Substitutions in a nanobody against a Sphingomonas TonB domain protein

The target is a TonB C-terminal domain-containing protein from an unclassified Sphingomonas: MICSMIAPALLAAACAELPPQPVTAGVRLHHWTRTGPLRLRADKVVEDSRCPMNARCIHAGRAIVRVTIRDGRKPRSLDLTLGEPARVGGWTVTLVAVSPEKMAGQQRPPAPYRFAFQVSR

The starting nanobody, numbered sequentially along its chain, is: EVQLVESGGGLVQAGGSLRLSCAASGSLSGITSMGWYRQAPGKQRVVVASITNYAIIDYSNSVKGRFTISRDNAKNTVYLQMNSLKPEDTAVYYCWLRKASGALYWGQGTQVTVSS

Structure prediction before any mutation:
Amino acid sequence: MICSMIAPALLAAACAELPPQPVTAGVRLHHWTRTGPLRLRADKVVEDSRCPMNARCIHAGRAIVRVTIRDGRKPRSLDLTLGEPARVGGWTVTLVAVSPEKMAGQQRPPAPYRFAFQVSR
Amino acid sequence: EVQLVESGGGLVQAGGSLRLSCAASGSLSGITSMGWYRQAPGKQRVVVASITNYAIIDYSNSVKGRFTISRDNAKNTVYLQMNSLKPEDTAVYYCWLRKASGALYWGQGTQVTVSS
């Protein structure tokens, strides 16, 4: 929701009708996908220290995924932290979801990792 | 400061249905997923279902095919439709919410009791 007002009437209308940013969801490790103008591949889960659903944690942790991004001819590798925007060329790329949720006491996740990525200018 | 309020629990016969609702309020920026745990007396918490903002959905094997999670993003509300209920589904059901920071919140729970 982006309805904080500097000018009353016009900004309120603009906030209510902003177009969605391109998002690609259900992306699996080692598979290429397209999100907006970028081709993206999730290469590795570098860290998944999110607090498990069945535990109490001192700190909330994070999820970090290594990706390869192409916007033409120059592939780039970078680590995306869940919820933290990163700049790639003229674009902002954000890891916006990681599934499944984490459970303590499981050696394998109950399902393959799936990611969602958002691209914006 | 996130507040979660569950509703829709109750007593139902085996084979019946219930629909749980969970309304979120407070500081709601940065949500990545919501879902449901349950906890039966004397047992550990079990994740039942999860849904992300982008509709990636997971279920535990014990409820797959019987339960359906859905989300109304405009209302910041998550739902759990529970069909074909069994006595082993008896538990307190808790809504939970995770933020991108990793922070996890849950409500006070709603009792579901399934009689045979």

All structures and binding outcomes here are computational estimates, and none has been measured.

Problem. How would T52F change the starting binder's predicted engagement with the target?

Solution. It strengthens predicted engagement. In the binder's CDR2, Thr52 rests on target Ala97, whereas Phe52 lies across Val98, Ser99, Pro100 and Glu101. Binder Asn53 gains a hydrogen bond to the target's Val96 backbone, though Tyr54 and Ile56 each lose a contact. The ring's broader coverage probably explains the gain. This mutant becomes the template, the best design so far, on which further substitutions are made.

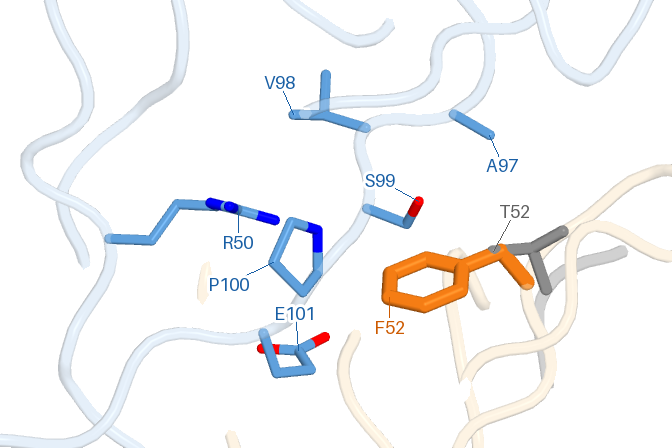
T52F beside target Ala97 to Glu101, with the old side chain gray, the new one orange and target residues blue. In every panel, a dashed line is a polar contact in that particular model; some don't hold up in repeat predictions, and the text doesn't count them.

Problem. Is I57T predicted to give the target a stronger partner than the template?

Solution. No, an equivalent one. Ile57 in CDR2 has no stable target contact. Thr57 hydrogen bonds to target Arg114, but through its backbone, which may be why the side chain matters little. The template stays.

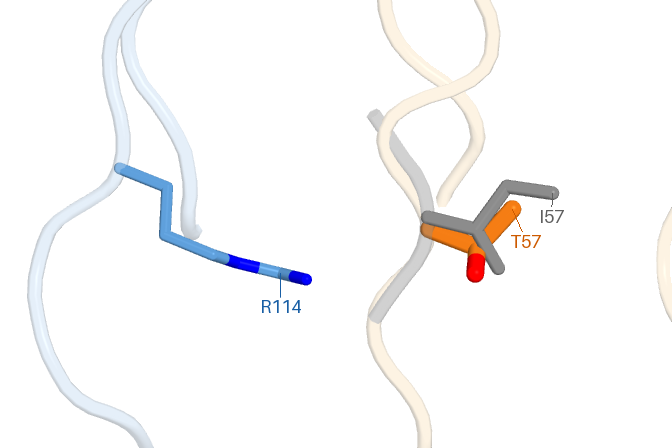
I57T with target Arg114.

Problem. Assume D58Y is introduced. Is binding predicted to drop?

Solution. Yes, sharply. Asp58 in CDR2 hydrogen bonds to target Ser99, and with tyrosine there the complex cannot be modelled reliably. The ring may not fit this particular arrangement of the chains. The substitution is set aside.

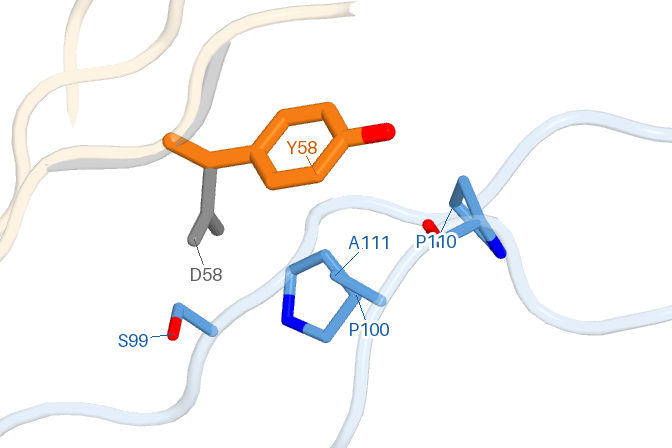
D58Y laid onto the template's pose, near target Ser99, Pro100 and Pro110.

Problem. Does the Y54M mutant lose predicted affinity?

Solution. No, predicted affinity is preserved. Tyr54 in CDR2 covers target Val23 and Val96, while Met54 finds no lasting contact. Its neighbors may compensate: Asn53 now lies against target Val96, and Ile56 trades target Ala25 for Ser99. The template is unchanged.

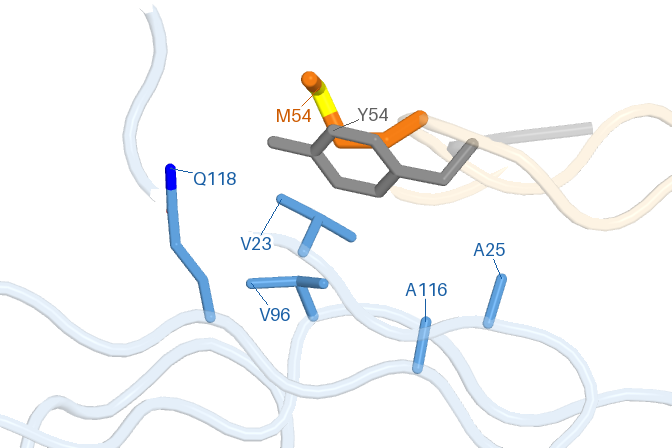
Y54M near target Val23, Val96 and Ala116.

Problem. What would Y54F do to predicted engagement?

Solution. It leaves it about the same. Phenylalanine covers target Val23 and Val96 just as tyrosine does, so the hydroxyl appears dispensable against these nonpolar side chains. Tyr54 stays for now.

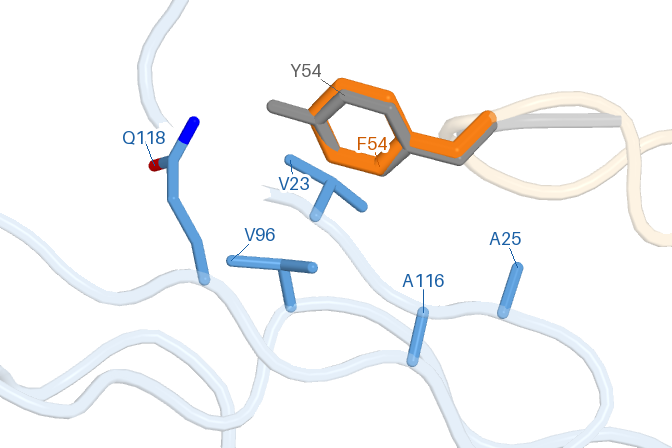
Y54F near target Val23, Val96 and Ala116.

Problem. Should we expect a stronger partner from S33H/Y54M/I56Y/S101V?

Solution. No, a far weaker one, with no dependable model of the complex. In the template, Ser33 in CDR1 hydrogen bonds to target Glu101, Ile56 meets target Ala25, Arg114 and Phe115, and Ser101 in CDR3 grazes target Ala60 and Gly61. Y54M is tolerated alone, so suspicion falls on the other three substitutions, all bulkier, but none can be singled out. The mutant is discarded.

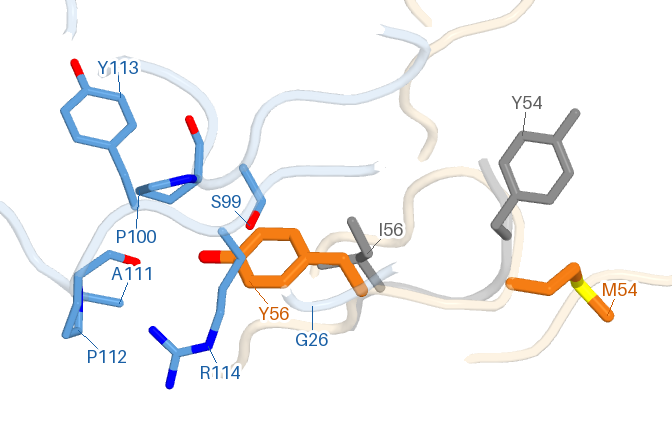
I56Y and Y54M laid onto the template's pose, with target Ser99, Pro100 and Arg114.

Problem. Suppose I31V/Y54M/D58Y/L104S is introduced. Is binding predicted to fall?

Solution. No, it is predicted to rise, and this becomes the template. The binder shifts on the target, and Tyr58 now lies against target Ser99 and Arg114, whose long side chain suits an aromatic neighbor. Val31 in CDR1 and Met54 make no stable contact, while Ser104 in CDR3 touches target Met53 as leucine did.

In the binder's framework, Tyr37 and Arg45 gain target Met103, and Gln44 gains target Gln106. Arg45 lets go of target Met53 and Asn54, and Ser33 loses its hydrogen bond to target Glu101. The shift may explain why D58Y, so costly alone, is now accommodated, but the credit belongs to the combination.

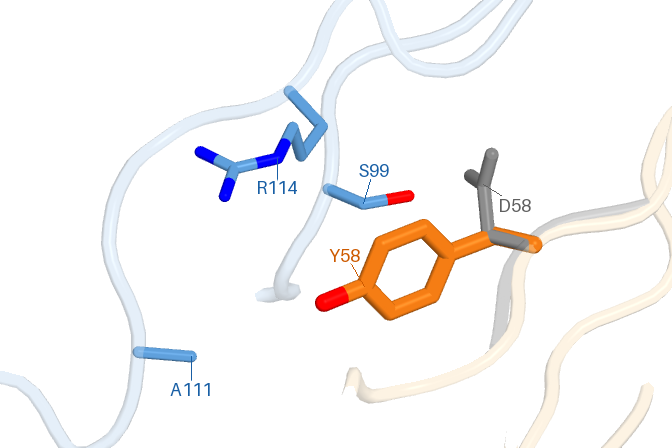
D58Y with target Ser99, Ala111 and Arg114, the old binder laid onto the new pose.

Problem. Does S33Y/F52L/Y58V/S101A cost the binder predicted affinity?

Solution. Yes, a great deal, and no credible binding arrangement emerges. The mutant removes the Phe52 ring from target Ala97 and Ser99, and the Tyr58 ring from target Ser99 and Arg114. It also alters Ser33 and Ser101, which only brush the target. Losing both rings is a plausible cause, though untested in isolation. The template stands.

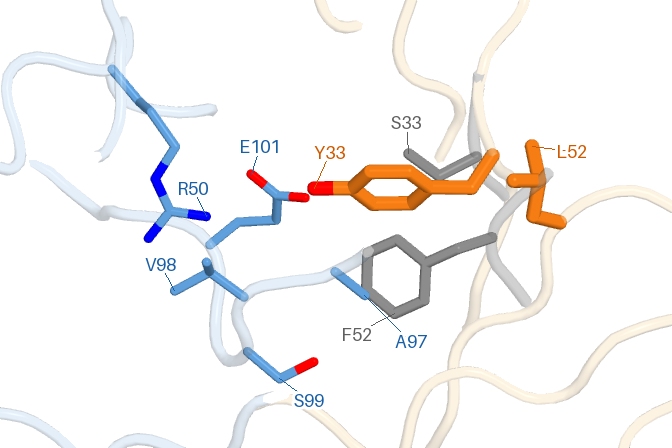
S33Y and F52L laid onto the template's pose, near target Ala97, Ser99 and Glu101.

Problem. How would A100I affect predicted engagement?

Solution. It weakens it greatly in this template and is not kept. Both alanine and isoleucine at this CDR3 position merely graze target Ala60. The backbone of binder Arg45 loses a hydrogen bond to target Gln106, but the local contacts do not explain so large a drop.

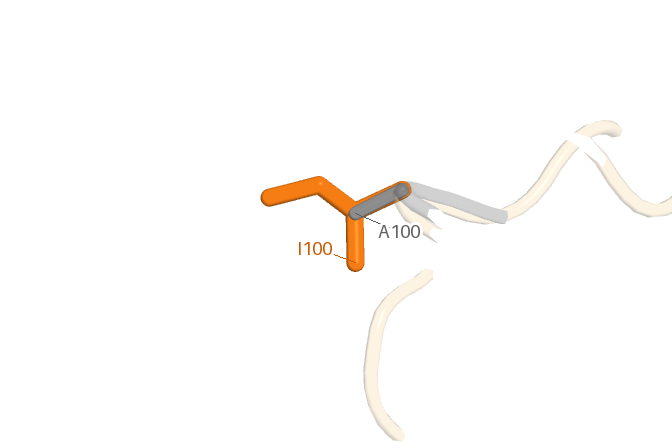
A100I, with no target residue close enough to draw.

Problem. Does A55D make a stronger partner in the predictions?

Solution. Yes, a stronger one, and it becomes the template. Neither Ala55 nor Asp55 holds a target contact, but neighboring Met54 now settles against target Val96 and Gln118. The benefit is probably indirect, perhaps through aspartate's liking for tight turns such as the tip of CDR2.

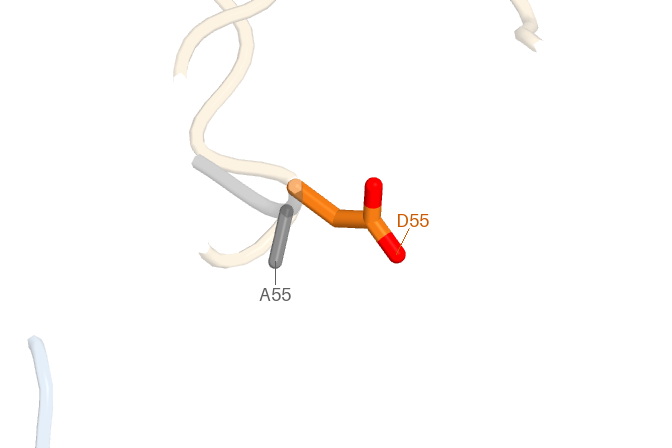
A55D, with no target residue close enough to draw.

Problem. With R98W introduced, is binding predicted to drop?

Solution. Yes, steeply, and the complex can no longer be placed with confidence. Arg98 in CDR3 forms a salt bridge with target Glu101, hydrogen bonds to the target's Cys51 backbone and leans on its Met53. Tryptophan has neither the charge nor the flexibility, which likely accounts for the loss. Arg98 stays.

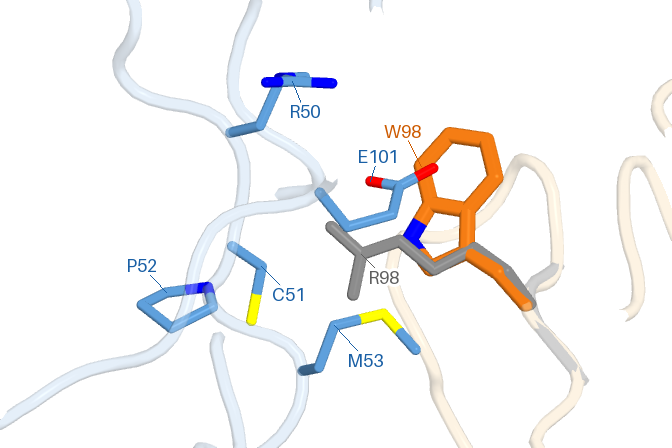
R98W laid onto the template's pose, with target Cys51, Met53 and Glu101.

Problem. Does the I56W mutant lose predicted affinity?

Solution. Yes, much of it. Ile56 sits on a nonpolar patch of target Val23, Val96 and Ala116. Trp56 keeps the valines but exchanges Ala116 for Ala25, and binder Met54 loses target Val96 and Gln118. The large ring seems to crowd out its neighbor, so Ile56 is retained.

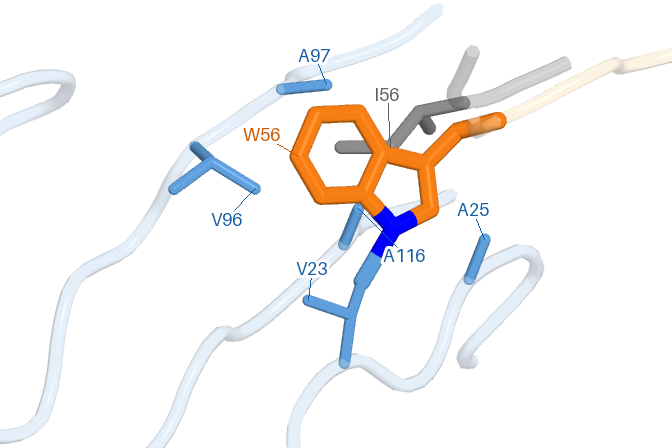
I56W against target Val23, Ala25, Val96 and Ala116.

Problem. How would Y58N change predicted engagement?

Solution. It weakens it severely. Asn58 still touches target Ser99 and Arg114, and even adds a hydrogen bond to Ser99. In the shifted pose, that bond apparently cannot replace the broad face of a ring beside the arginine. Tyr58 remains.

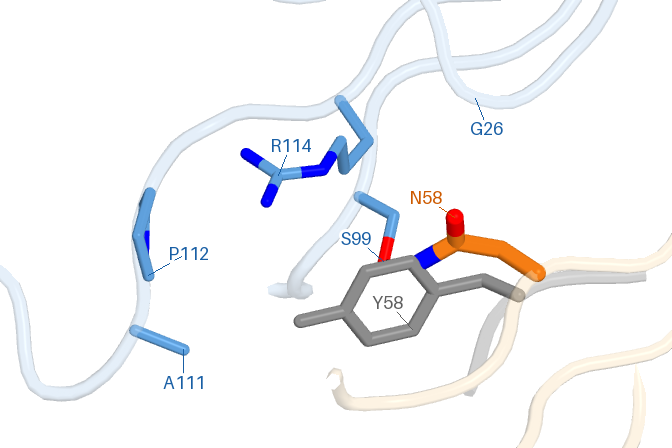
Y58N with target Ser99 and Arg114.

Problem. Is F52Y expected to give the target a stronger partner than the template?

Solution. Yes, a stronger one. The ring stays on target Ala97, and the mutant adds hydrogen bonds from this position to target Ser99 and Glu101. The added hydroxyl probably helps because polar partners are within reach and no packing is sacrificed. This is the new template.

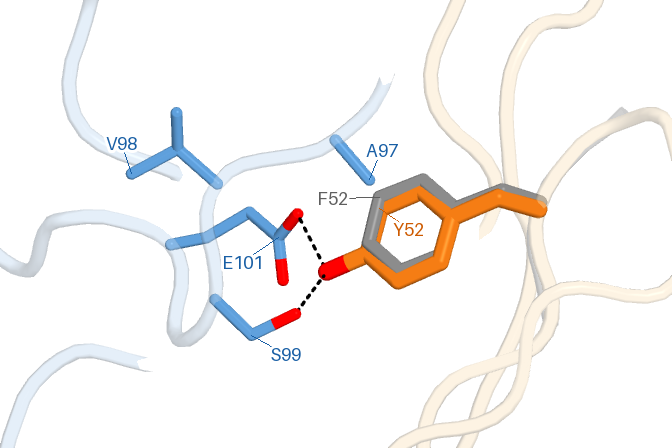
F52Y with target Ala97, Ser99 and Glu101.

Problem. Assume A100I is introduced into this template. Is binding predicted to drop?

Solution. No, it is predicted to stay level, and Ala100 is kept. Again both side chains only skim target Ala60. The earlier penalty may depend on the background, which now includes Asp55 and Tyr52, but the contacts do not show why.

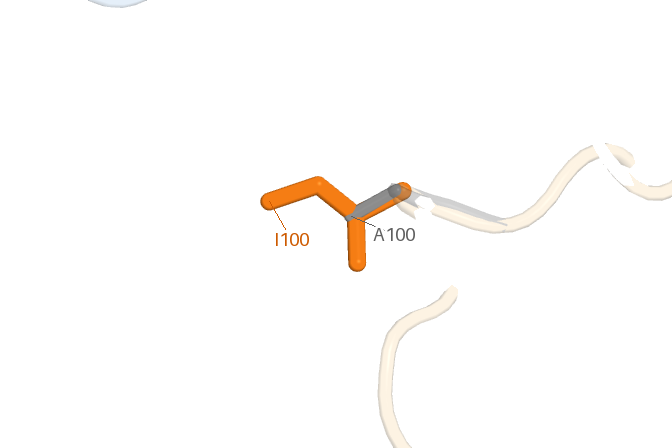
A100I in the Tyr52 template, with no target residue close enough to draw.

Problem. Does S104F cost predicted affinity?

Solution. Yes, heavily, so Ser104 stays. Serine touches only target Met53, whereas phenylalanine also reaches Pro52 and Glu101. Binder Tyr37 and Gln44 gain contacts too, but Arg98 loses target Met53 and Arg45 loses target Met103. The ring probably disturbs packing that is worth more than what it adds.

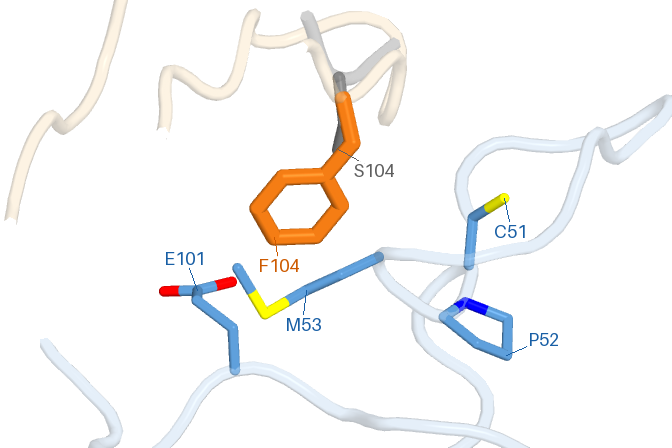
S104F with target Pro52, Met53 and Glu101.

Problem. What would S101D do to predicted engagement?

Solution. It leaves it essentially unchanged. Serine and aspartate both make only glancing contact with target His59 and Ala60, suggesting that the charge is tolerated at the rim of the interface. The template is retained.

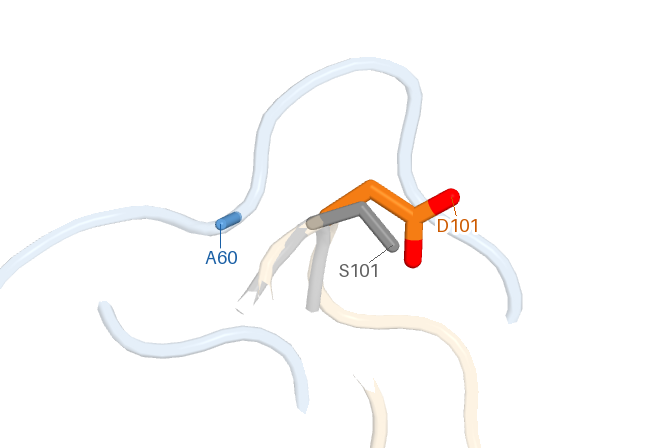
S101D near target Ala60.

Problem. Would S104D give the target a stronger predicted partner?

Solution. No, a much weaker one, with no trustworthy model of the complex. Ser104 lies against target Met53, and a carboxylate probably pays heavily for shedding water beside that nonpolar side chain. The substitution is dropped.

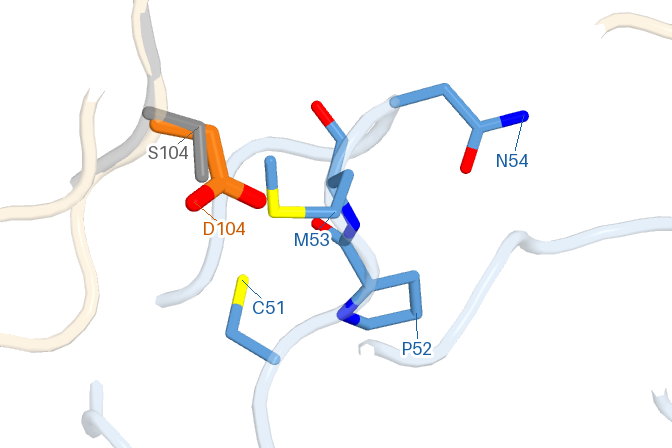
S104D laid onto the template's pose, with target Pro52, Met53 and Asn54.

Problem. Suppose S50R is introduced. Is binding predicted to fall?

Solution. Yes, a long way, and no convincing bound arrangement is found. Ser50 in CDR2 has no stable target contact, so no lost interaction explains this. There may simply be too little room for arginine. The template stands.

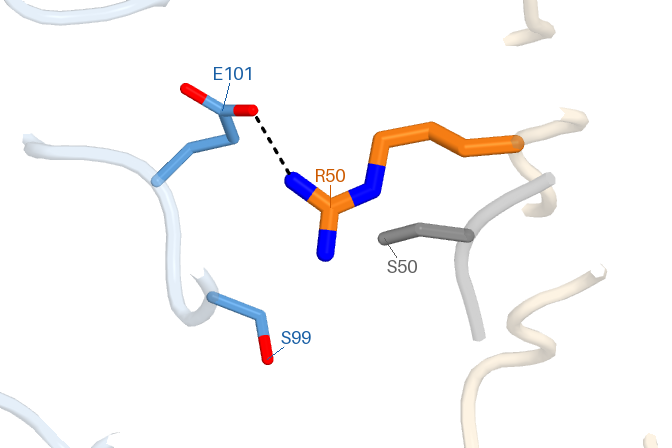
S50R near target Ser99 and Glu101.

The best design overall is the F52Y mutant, which carries I31V/T52Y/Y54M/A55D/D58Y/L104S relative to the start. It is predicted to bind far better, with a confidently modelled interface: EVQLVESGGGLVQAGGSLRLSCAASGSLSGVTSMGWYRQAPGKQRVVVASIYNMDIIYYSNSVKGRFTISRDNAKNTVYLQMNSLKPEDTAVYYCWLRKASGASYWGQGTQVTVSS

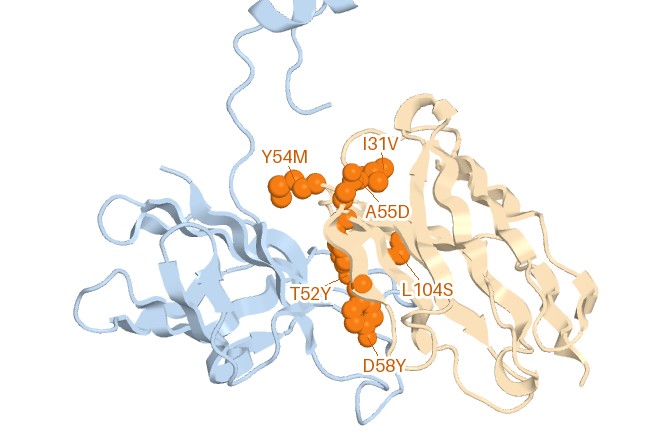
The final complex, with the target pale blue, the binder pale orange and side chains that differ from the start as orange spheres.

The predictions favor a CDR2 that covers the target's strands. Binder position 52 does best with tyrosine, resting on target Ala97 and hydrogen bonding to Ser99 and Glu101. Position 58 favors tyrosine against target Ser99 and Arg114, though only in the shifted pose. Moderately sized nonpolar side chains, Ile56 and Met54, suit the patch around target Val23, Val96 and Ala116, with Asp55 apparently helping indirectly.

The target's loops are held by CDR3 and the framework. Binder Arg98 supplies a long, positive hydrogen bond donor to the target's Cys51 backbone and joins Trp96, Trp106 and an uncharged Ser104 around target Met53. Binder Tyr37, Arg45 and Trp106 meet target Met103, while Gln44 and Arg45 hold target Gln106. Most of these loop-binding positions are never varied, so their best side chains remain open.

The predictions disfavor tryptophan at binder positions 56 and 98, arginine at 50, phenylalanine or aspartate at 104, and asparagine in place of Tyr58. Substitutions at 57, 100 and 101 bring no predicted gain. An added contact seems to help only when the surrounding packing survives, and a substitution that fails in one template may be tolerated in another.